Variants of a minibinder against Haloarcula marismortui dihydrofolate reductase 1

The target was dihydrofolate reductase 1 from Haloarcula marismortui.

Target sequence: MTMIPDTELVLVVAADENNVIGLDGGVPWHYPEDVRQYKNRIAGHPIILGRRTFESMKPIPDCYTVVLTSDDRRSADSETVEYATTPQIAVEAAARAGASGAFAGDSAGADSSPPVTYVIGGEAVYDLFLPFAGRVFLSRIHEHNEGDRYFPDLGAEWTELSREPHDGFDVIEYEQASPRPLDDL

Starting binder sequence: MSLEEAIKQAKELLKKAWKDIKEYGEGYDEEDEKEAEKFIDEFIEFLEKLGLDLDDPKQKKEFEKLVRLAVNELMKKFGFDSYPAA

Computed backbone of the complex, before any changes:
Amino acid sequence: MTMIPDTELVLVVAADENNVIGLDGGVPWHYPEDVRQYKNRIAGHPIILGRRTFESMKPIPDCYTVVLTSDDRRSADSETVEYATTPQIAVEAAARAGASGAFAGDSAGADSSPPVTYVIGGEAVYDLFLPFAGRVFLSRIHEHNEGDRYFPDLGAEWTELSREPHDGFDVIEYEQASPRPLDDL
Amino acid sequence: MSLEEAIKQAKELLKKAWKDIKEYGEGYDEEDEKEAEKFIDEFIEFLEKLGLDLDDPKQKKEFEKLVRLAVNELMKKFGFDSYPAA
Repeated sequence: MTMIPDTELVLVVAADENNVIGLDGGVPWHYPEDVRQYKNRIAGHPIILGRRTFESMKPIPDCYTVVLTSDDRRSADSETVEYATTPQIAVEAAARAGASGAFAGDSAGADSSPPVTYVIGGEAVYDLFLPFAGRVFLSRIHEHNEGDRYFPDLGAEWTELSREPHDGFDVIEYEQASPRPLDDL
Repeated sequence: MSLEEAIKQAKELLKKAWKDIKEYGEGYDEEDEKEAEKFIDEFIEFLEKLGLDLDDPKQKKEFEKLVRLAVNELMKKFGFDSYPAA
């Protein structure tokens, strides 16, 4: 039996007051401060994202990027990008990258906390991994927009740990006490 | 609102987006300023030539979509990509 190295899944998402996360392949707001803060948060960590999200954005060179796609004909052109055809393969790849030290974030050589793997969307990838995540960082955009992609309402099992106000949005950290075990993927 | 007034508002929105990009970004020089101004001017010219009828709800919605997409493209051009696109 091969054991997945320990990793904590943490979602990072920006959603407005209607839970909109997207419209027409982009967002109906512009908050460069939010973009800068989320990029700072994920830097040095493995990330998991969907194929369409990956194709819609510039590569993030400080991250080990795992692209979740069912298309097995894809191969990586980069030492820091890997394609995964199942959620289990994606988490295994991210966990191995985090365990290597290069993408362990601030936990390299530190305490007993597992390295963090960030999940950065889109809609289907958030829906898939939310039950397995220990935390969510939600940028609540103080707008009400029309959208075609949404983040689900967080249930009562999610507890707000902190809230950092910004101009036009709050960054809110949530946790759940009992995420589903990664072995259930 | 007239098309001319709506285009003026769109231009001010794009100028504000560029100001915000400069506030939170790094290392933009005069060539970047010129590139942003060119992008904005070319988009405004495009809207003027397109000549949408804002009394038609479908065309008004198309105008609003085009402005939104231009703001997103300006943000992406200078390193502020949206990550929840899909």

All structures and all effects of sequence changes were computed predictions, not measurements.

The first mutant was Y24S+K77E. Binder Tyr24, in helix 1, lay against target Pro32 and Glu33 and hydrogen-bonded to Glu33 and, through its backbone, Arg36. Binder Lys77, in helix 3, grazed target Lys58. Versus the incumbent (the best design so far), this mutant was predicted to bind far more weakly. It could not be placed reliably on the target. Losing the aromatic ring was a plausible cause, but the swaps were not tested apart.

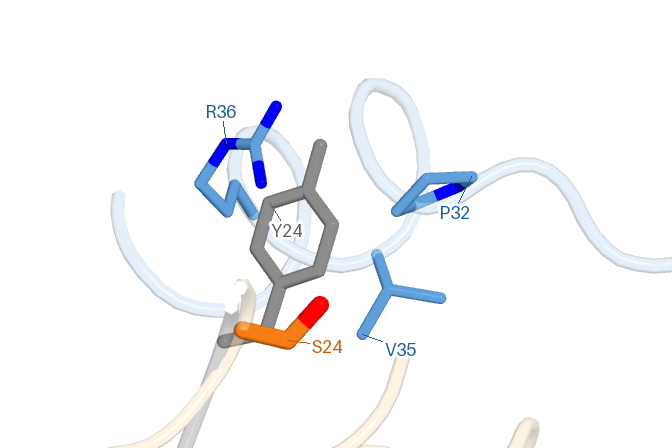
Y24S, with the old binder laid onto the new pose, the old side chain gray, the new one orange, and target Pro32, Val35 and Arg36 blue. Here and below, any dashes link polar atoms that lie close in one sampled model; the text goes by what most predictions agree on, which may be fewer bonds.

Y83P+P84G altered the binder's C-terminal loop. Its Tyr83 touched target Val12, Val13, Tyr38, Met57 and Ile120 and hydrogen-bonded to the backbone of Val13 and Ala14, while its Pro84 touched target Ile21. The mutant behaved as an improved binder in the prediction and became the incumbent. Pro83 rested on target Tyr38, and Gly84 formed a backbone-to-backbone hydrogen bond with target Ile120. A rigid residue followed by a flexible one may have seated the loop better, despite the lost tyrosine contacts.

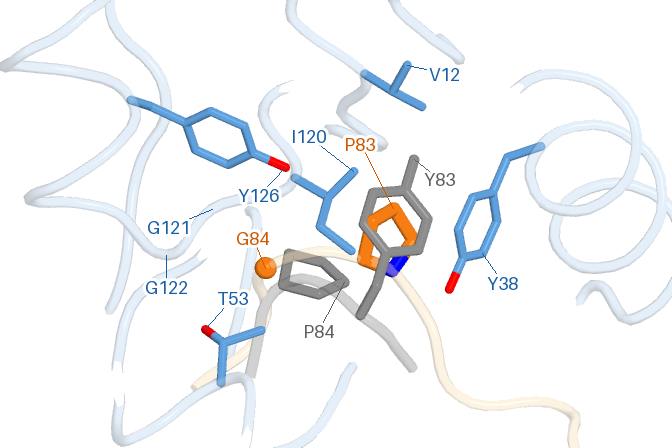
Y83P+P84G, with target residues including Val12, Tyr38 and Ile120.

L69H+S82F replaced binder Leu69, in helix 3 and marginally touching target Asp24, and binder Ser82, in the loop against target Val27. Predicted affinity decreased relative to the incumbent. His69 hydrogen-bonded to the backbone of target Asp24 and Phe82 added contact with target Val35, but hydrogen bonds to target Arg36 and Ser56 disappeared elsewhere. Accommodating the new side chains may have shifted the binder.

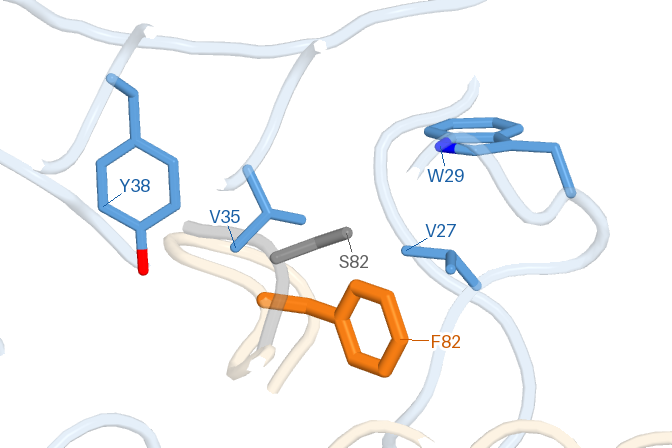
S82F, with target Val27, Trp29, Val35 and Tyr38.

Y24W exchanged the helix 1 ring that lay on target Pro32 and Glu33. In sum, the prediction was a slight improvement, and the swap was carried forward. Trp24 kept both contacts and the backbone hydrogen bond to target Arg36. Its larger ring perhaps covered the same patch a little more fully.

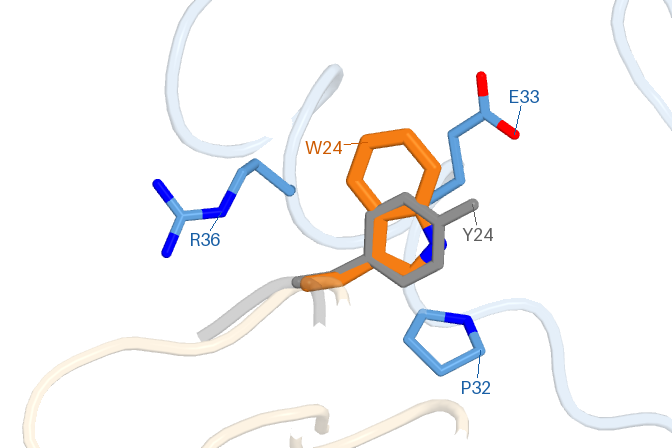
Y24W, with target Pro32, Glu33 and Arg36.

N72Y changed binder Asn72, in helix 3, which sat against target Gly26 and hydrogen-bonded to the backbone of Val27. The computed effect on binding, judged against the incumbent, was a reduction. Tyr72 touched both target residues but lacked the hydrogen bond, suggesting that a compact amide suited this stretch of backbone better than a ring.

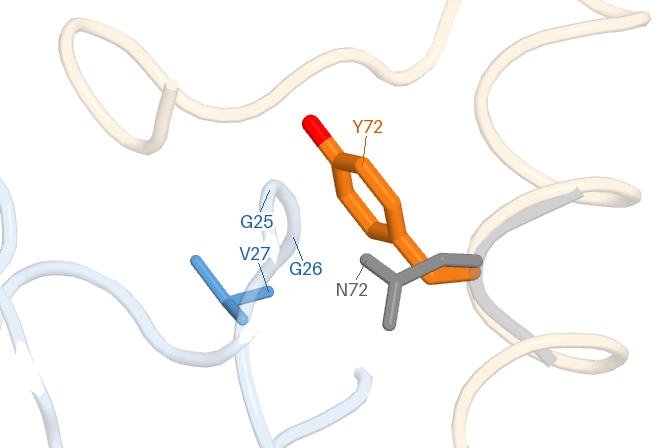
N72Y, with target Gly25, Gly26 and Val27.

F80W replaced Phe80, a binder loop residue resting on target Pro32 and Val35. Given this swap, the mutant was expected to fall far short of the incumbent. Trp80 kept those contacts and reached target Arg36, but binder Met75 left target Pro32, binder Val71 left target His30, and binder Glu26 lost its salt bridge to Arg36. The indole was probably too bulky for this site.

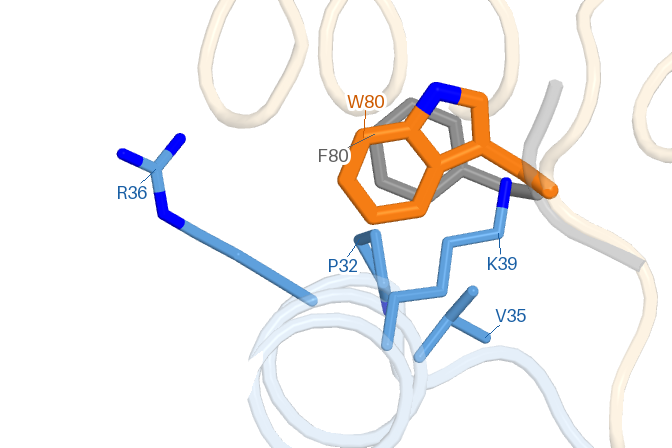
F80W, with target Pro32, Val35, Arg36 and Lys39.

M75V changed binder Met75, which extended from helix 3 to target His30 and Pro32. Compared with the incumbent, the mutant was predicted to be much the weaker binder. No dependable bound arrangement emerged. Valine is short, branched and less at home in a helix, and it probably could not fill the space that methionine had occupied.

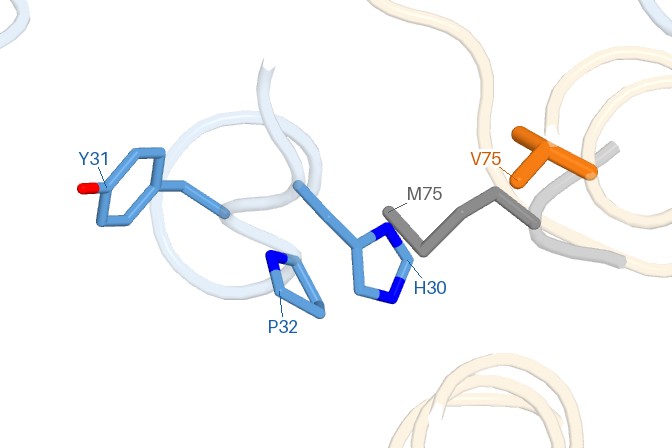
M75V, with target His30, Tyr31 and Pro32.

S82Y revisited the binder loop serine beside target Val27. The mutant was modelled as roughly equivalent to the incumbent and was not kept. Tyr82 touched target Ala14, Val27, Trp29, Asp34 and Val35 and hydrogen-bonded to Asp34 and the Tyr31 backbone, while binder Gly84 lost its bond to target Ile120. The cost of rearranging the loop may have offset the added contacts.

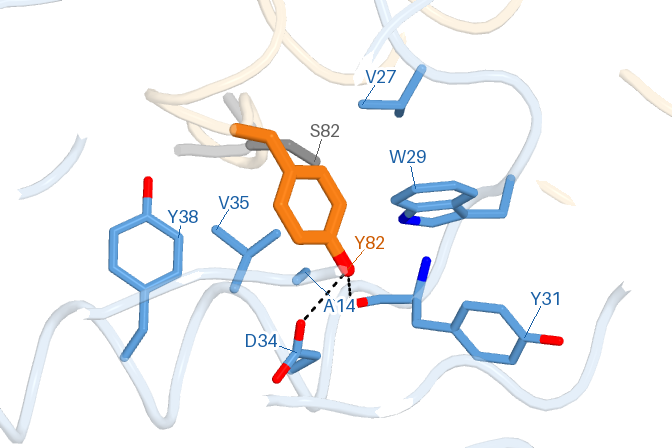
S82Y, with target residues including Val27, Trp29, Tyr31 and Asp34.

W24Y+K65R altered binder Trp24, on target Pro32 and Glu33, and binder Lys65, in helix 3 against target Asp24. Predicted affinity about matched that of the incumbent, which stayed. Tyr24 hydrogen-bonded to target Glu33, Arg65 only brushed target Asp24, and binder Glu26 lost its salt bridge. Both swaps preserved the character of the side chain, which may explain why little changed overall.

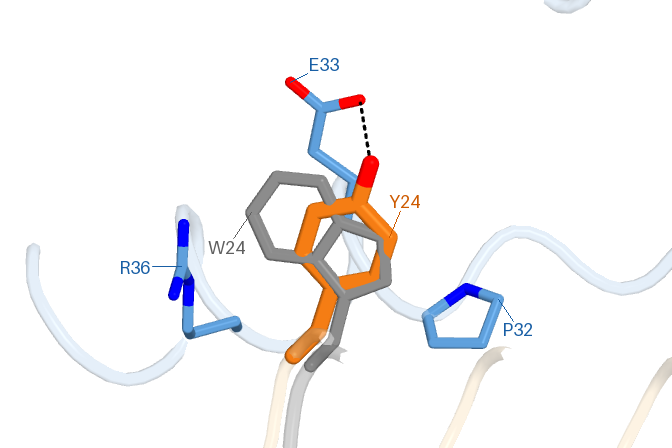
W24Y, with target Pro32, Glu33 and Arg36.

A17N+R68I involved two helices. Binder Ala17, in helix 1, just reached target His30, while binder Arg68, in helix 3, lay along target Leu23 and Pro28 and formed a salt bridge with Asp24. The pair amounted to a large predicted setback. The binder's position was too uncertain to assign contacts. Isoleucine lacks arginine's charge and reach, a likely cause, although Asn17 could also have contributed.

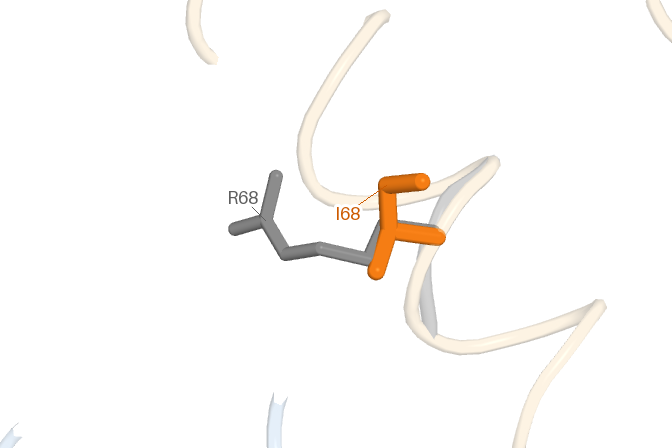
R68I, with the old binder laid onto the new pose and no target residue near enough to draw.

W24Y+G84P paired the same aromatic swap over target Pro32 and Glu33 with a change to binder Gly84, whose backbone bonded to that of target Ile120. Judged against the incumbent, the effect was a reduction in predicted binding. Pro84 traded that bond for one to target Thr53 and touched Val27, and Tyr24 lacked the backbone bond to target Arg36. Since tyrosine and tryptophan alone had differed only slightly, proline's constraint on the loop probably contributed.

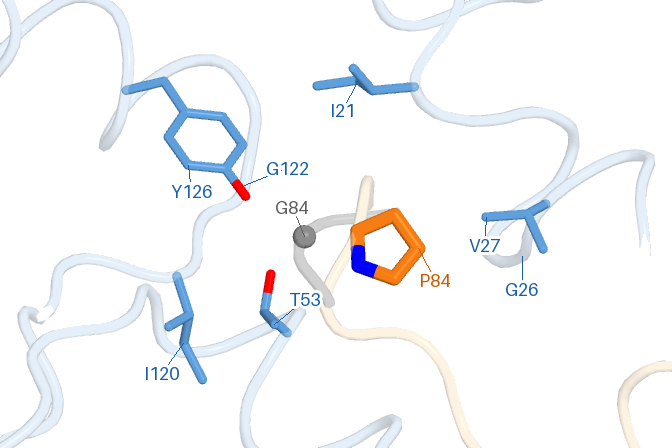
G84P, with target residues including Val27, Thr53 and Ile120.

D20N changed binder Asp20, in helix 1, which hydrogen-bonded to target His30 and touched Pro32. With this swap, the mutant was expected to bind far less well than the incumbent. Asn20 still touched the proline but made no bond to the histidine. The two side chains are nearly the same size, so the carboxylate, a stronger hydrogen-bond acceptor, was probably what mattered.

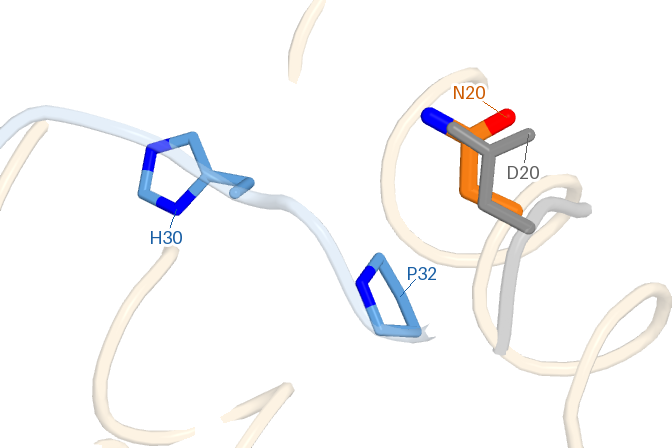
D20N, with target His30 and Pro32.

N72K returned to the binder asparagine that touched target Gly26 and bonded to the Val27 backbone. Versus the incumbent, the mutant was computed to be the weaker binder. Lys72 lay on target Gly25 and Gly26 and bonded to the Gly25 backbone instead, and binder Gly84 lost its bond to target Ile120. Lysine apparently could not reproduce the fit of the shorter amide.

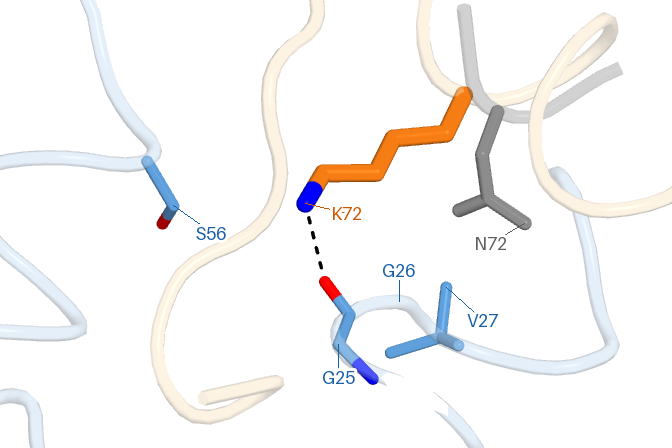
N72K, with target Gly25, Gly26, Val27 and Ser56.

W24Y+D81T changed binder Trp24, on target Pro32 and Glu33, together with binder Asp81. This loop residue touched target Met57 and hydrogen-bonded to the Lys58 backbone and, through its own backbone, to Tyr38. The mutant behaved as a compromised binder in the prediction. Thr81 kept only the bond to target Tyr38, and binder positions 24 and 72 lost their hydrogen bonds. Branched threonine may have fitted poorly beside target Met57, though it was not tested alone.

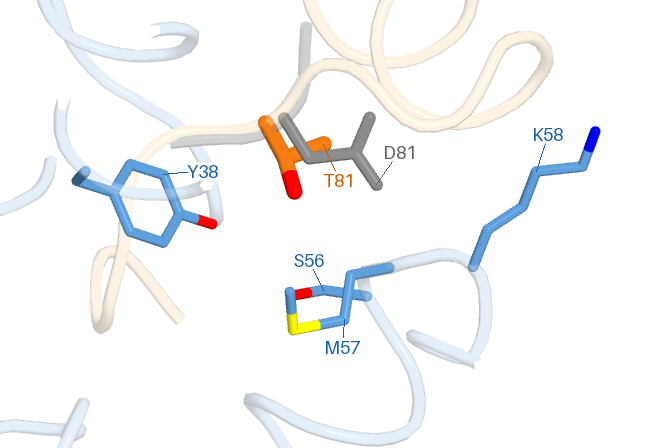
D81T, with target Tyr38, Ser56, Met57 and Lys58.

N72S put serine in place of the binder asparagine facing target Gly26 and Val27. Modelled affinity fell relative to the incumbent. Ser72 retained the hydrogen bond to the target's Val27 backbone but no longer touched Gly26, which suggested that this position needed the packing as well as the bond.

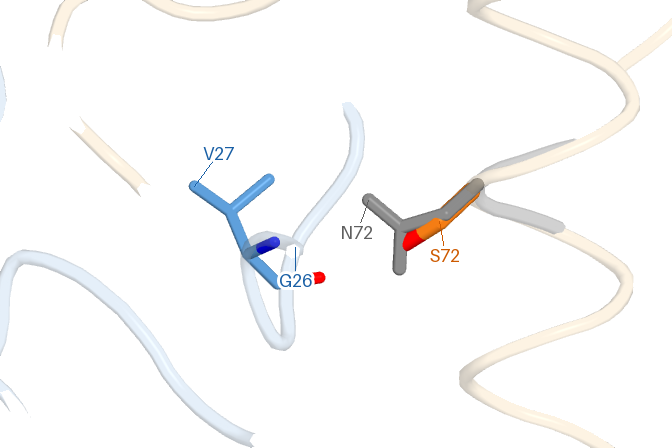
N72S, with target Gly26 and Val27.

F80M replaced the binder loop phenylalanine on target Pro32 and Val35. The predicted result was an improvement, and the mutant became the incumbent. Met80 touched the same residues, while hydrogen bonds to the backbone of target Ser56 and Lys58 were lost elsewhere, so the contacts did not explain the gain. A slimmer, flexible hydrophobic side chain may have fitted with less strain.

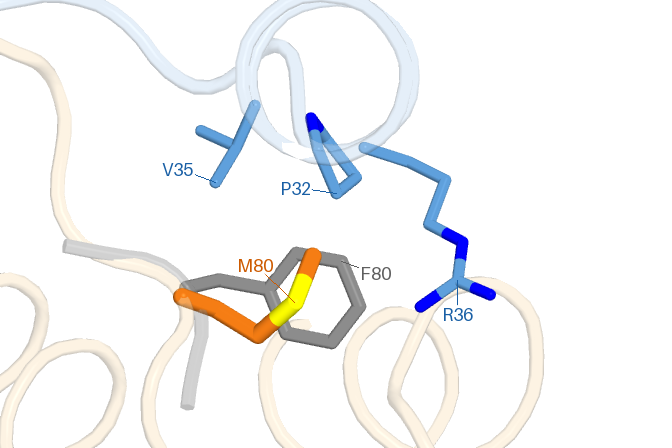
F80M, with target Pro32, Val35 and Arg36.

A17V+D81Q changed binder Ala17, at the edge of target His30, and binder Asp81, which now touched target Met57 and bonded through its backbone to Tyr38. The computed effect on binding was an improvement over the incumbent, and both swaps were kept. Val17 made fuller contact with target His30. Gln81 preserved the aspartate's contacts and added a hydrogen bond to the backbone of target Gly25, while binder Glu26 lost its salt bridge to target Arg36. The added packing, the new bond or both could have been responsible.

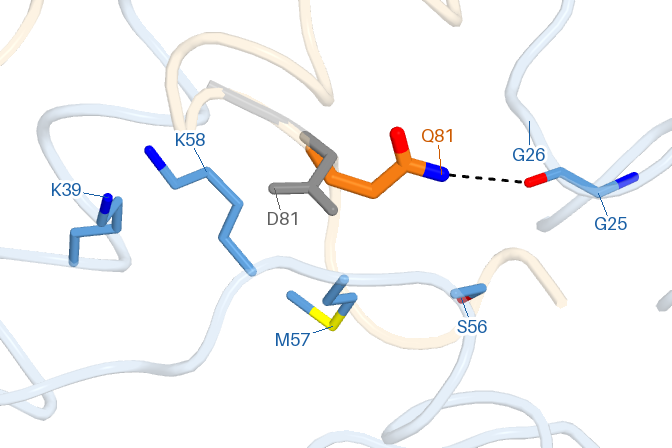
D81Q, with target residues including Gly25, Met57 and Lys58.

The best design overall carried A17V+Y24W+F80M+D81Q+Y83P+P84G. It had a confidently modelled interface and was predicted to bind far better than the start.

Final binder sequence: MSLEEAIKQAKELLKKVWKDIKEWGEGYDEEDEKEAEKFIDEFIEFLEKLGLDLDDPKQKKEFEKLVRLAVNELMKKFGMQSPGAA

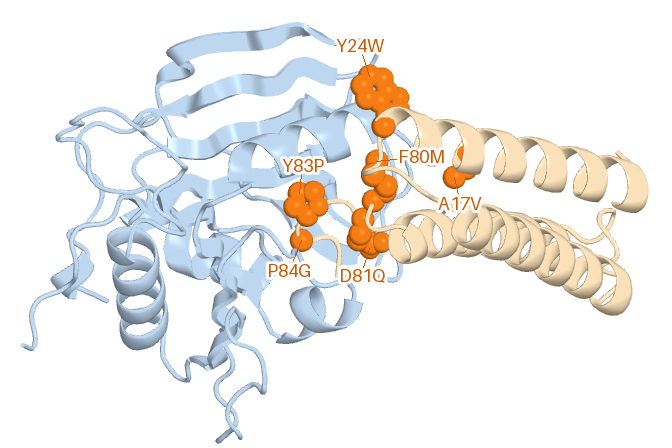
The final complex, with the target pale blue, the binder pale orange and the side chains that differ from the start as orange spheres.

The predictions favored a binder that closely covered target His30, Pro32 and Val35. On the binder, that meant a carboxylate at 20, an aromatic ring at 24 (tryptophan by a small margin) and flexible, hydrophobic methionines at 75 and 80. Along the target loop from Leu23 to Pro28, they favored binder Asn72, which supplied both packing and a hydrogen bond, and probably binder Arg68 with its salt bridge. In the binder, Pro83 with Gly84, and Val17 with Gln81, were favored as pairs.

The predictions weighed most heavily against neutralizing binder Asp20, shortening Met75 to valine or putting tryptophan at 80, and against the double swaps that removed the ring at 24 or the arginine at 68. Extra contacts alone were a poor guide: tyrosine at binder position 82 reached well into the target with no predicted gain.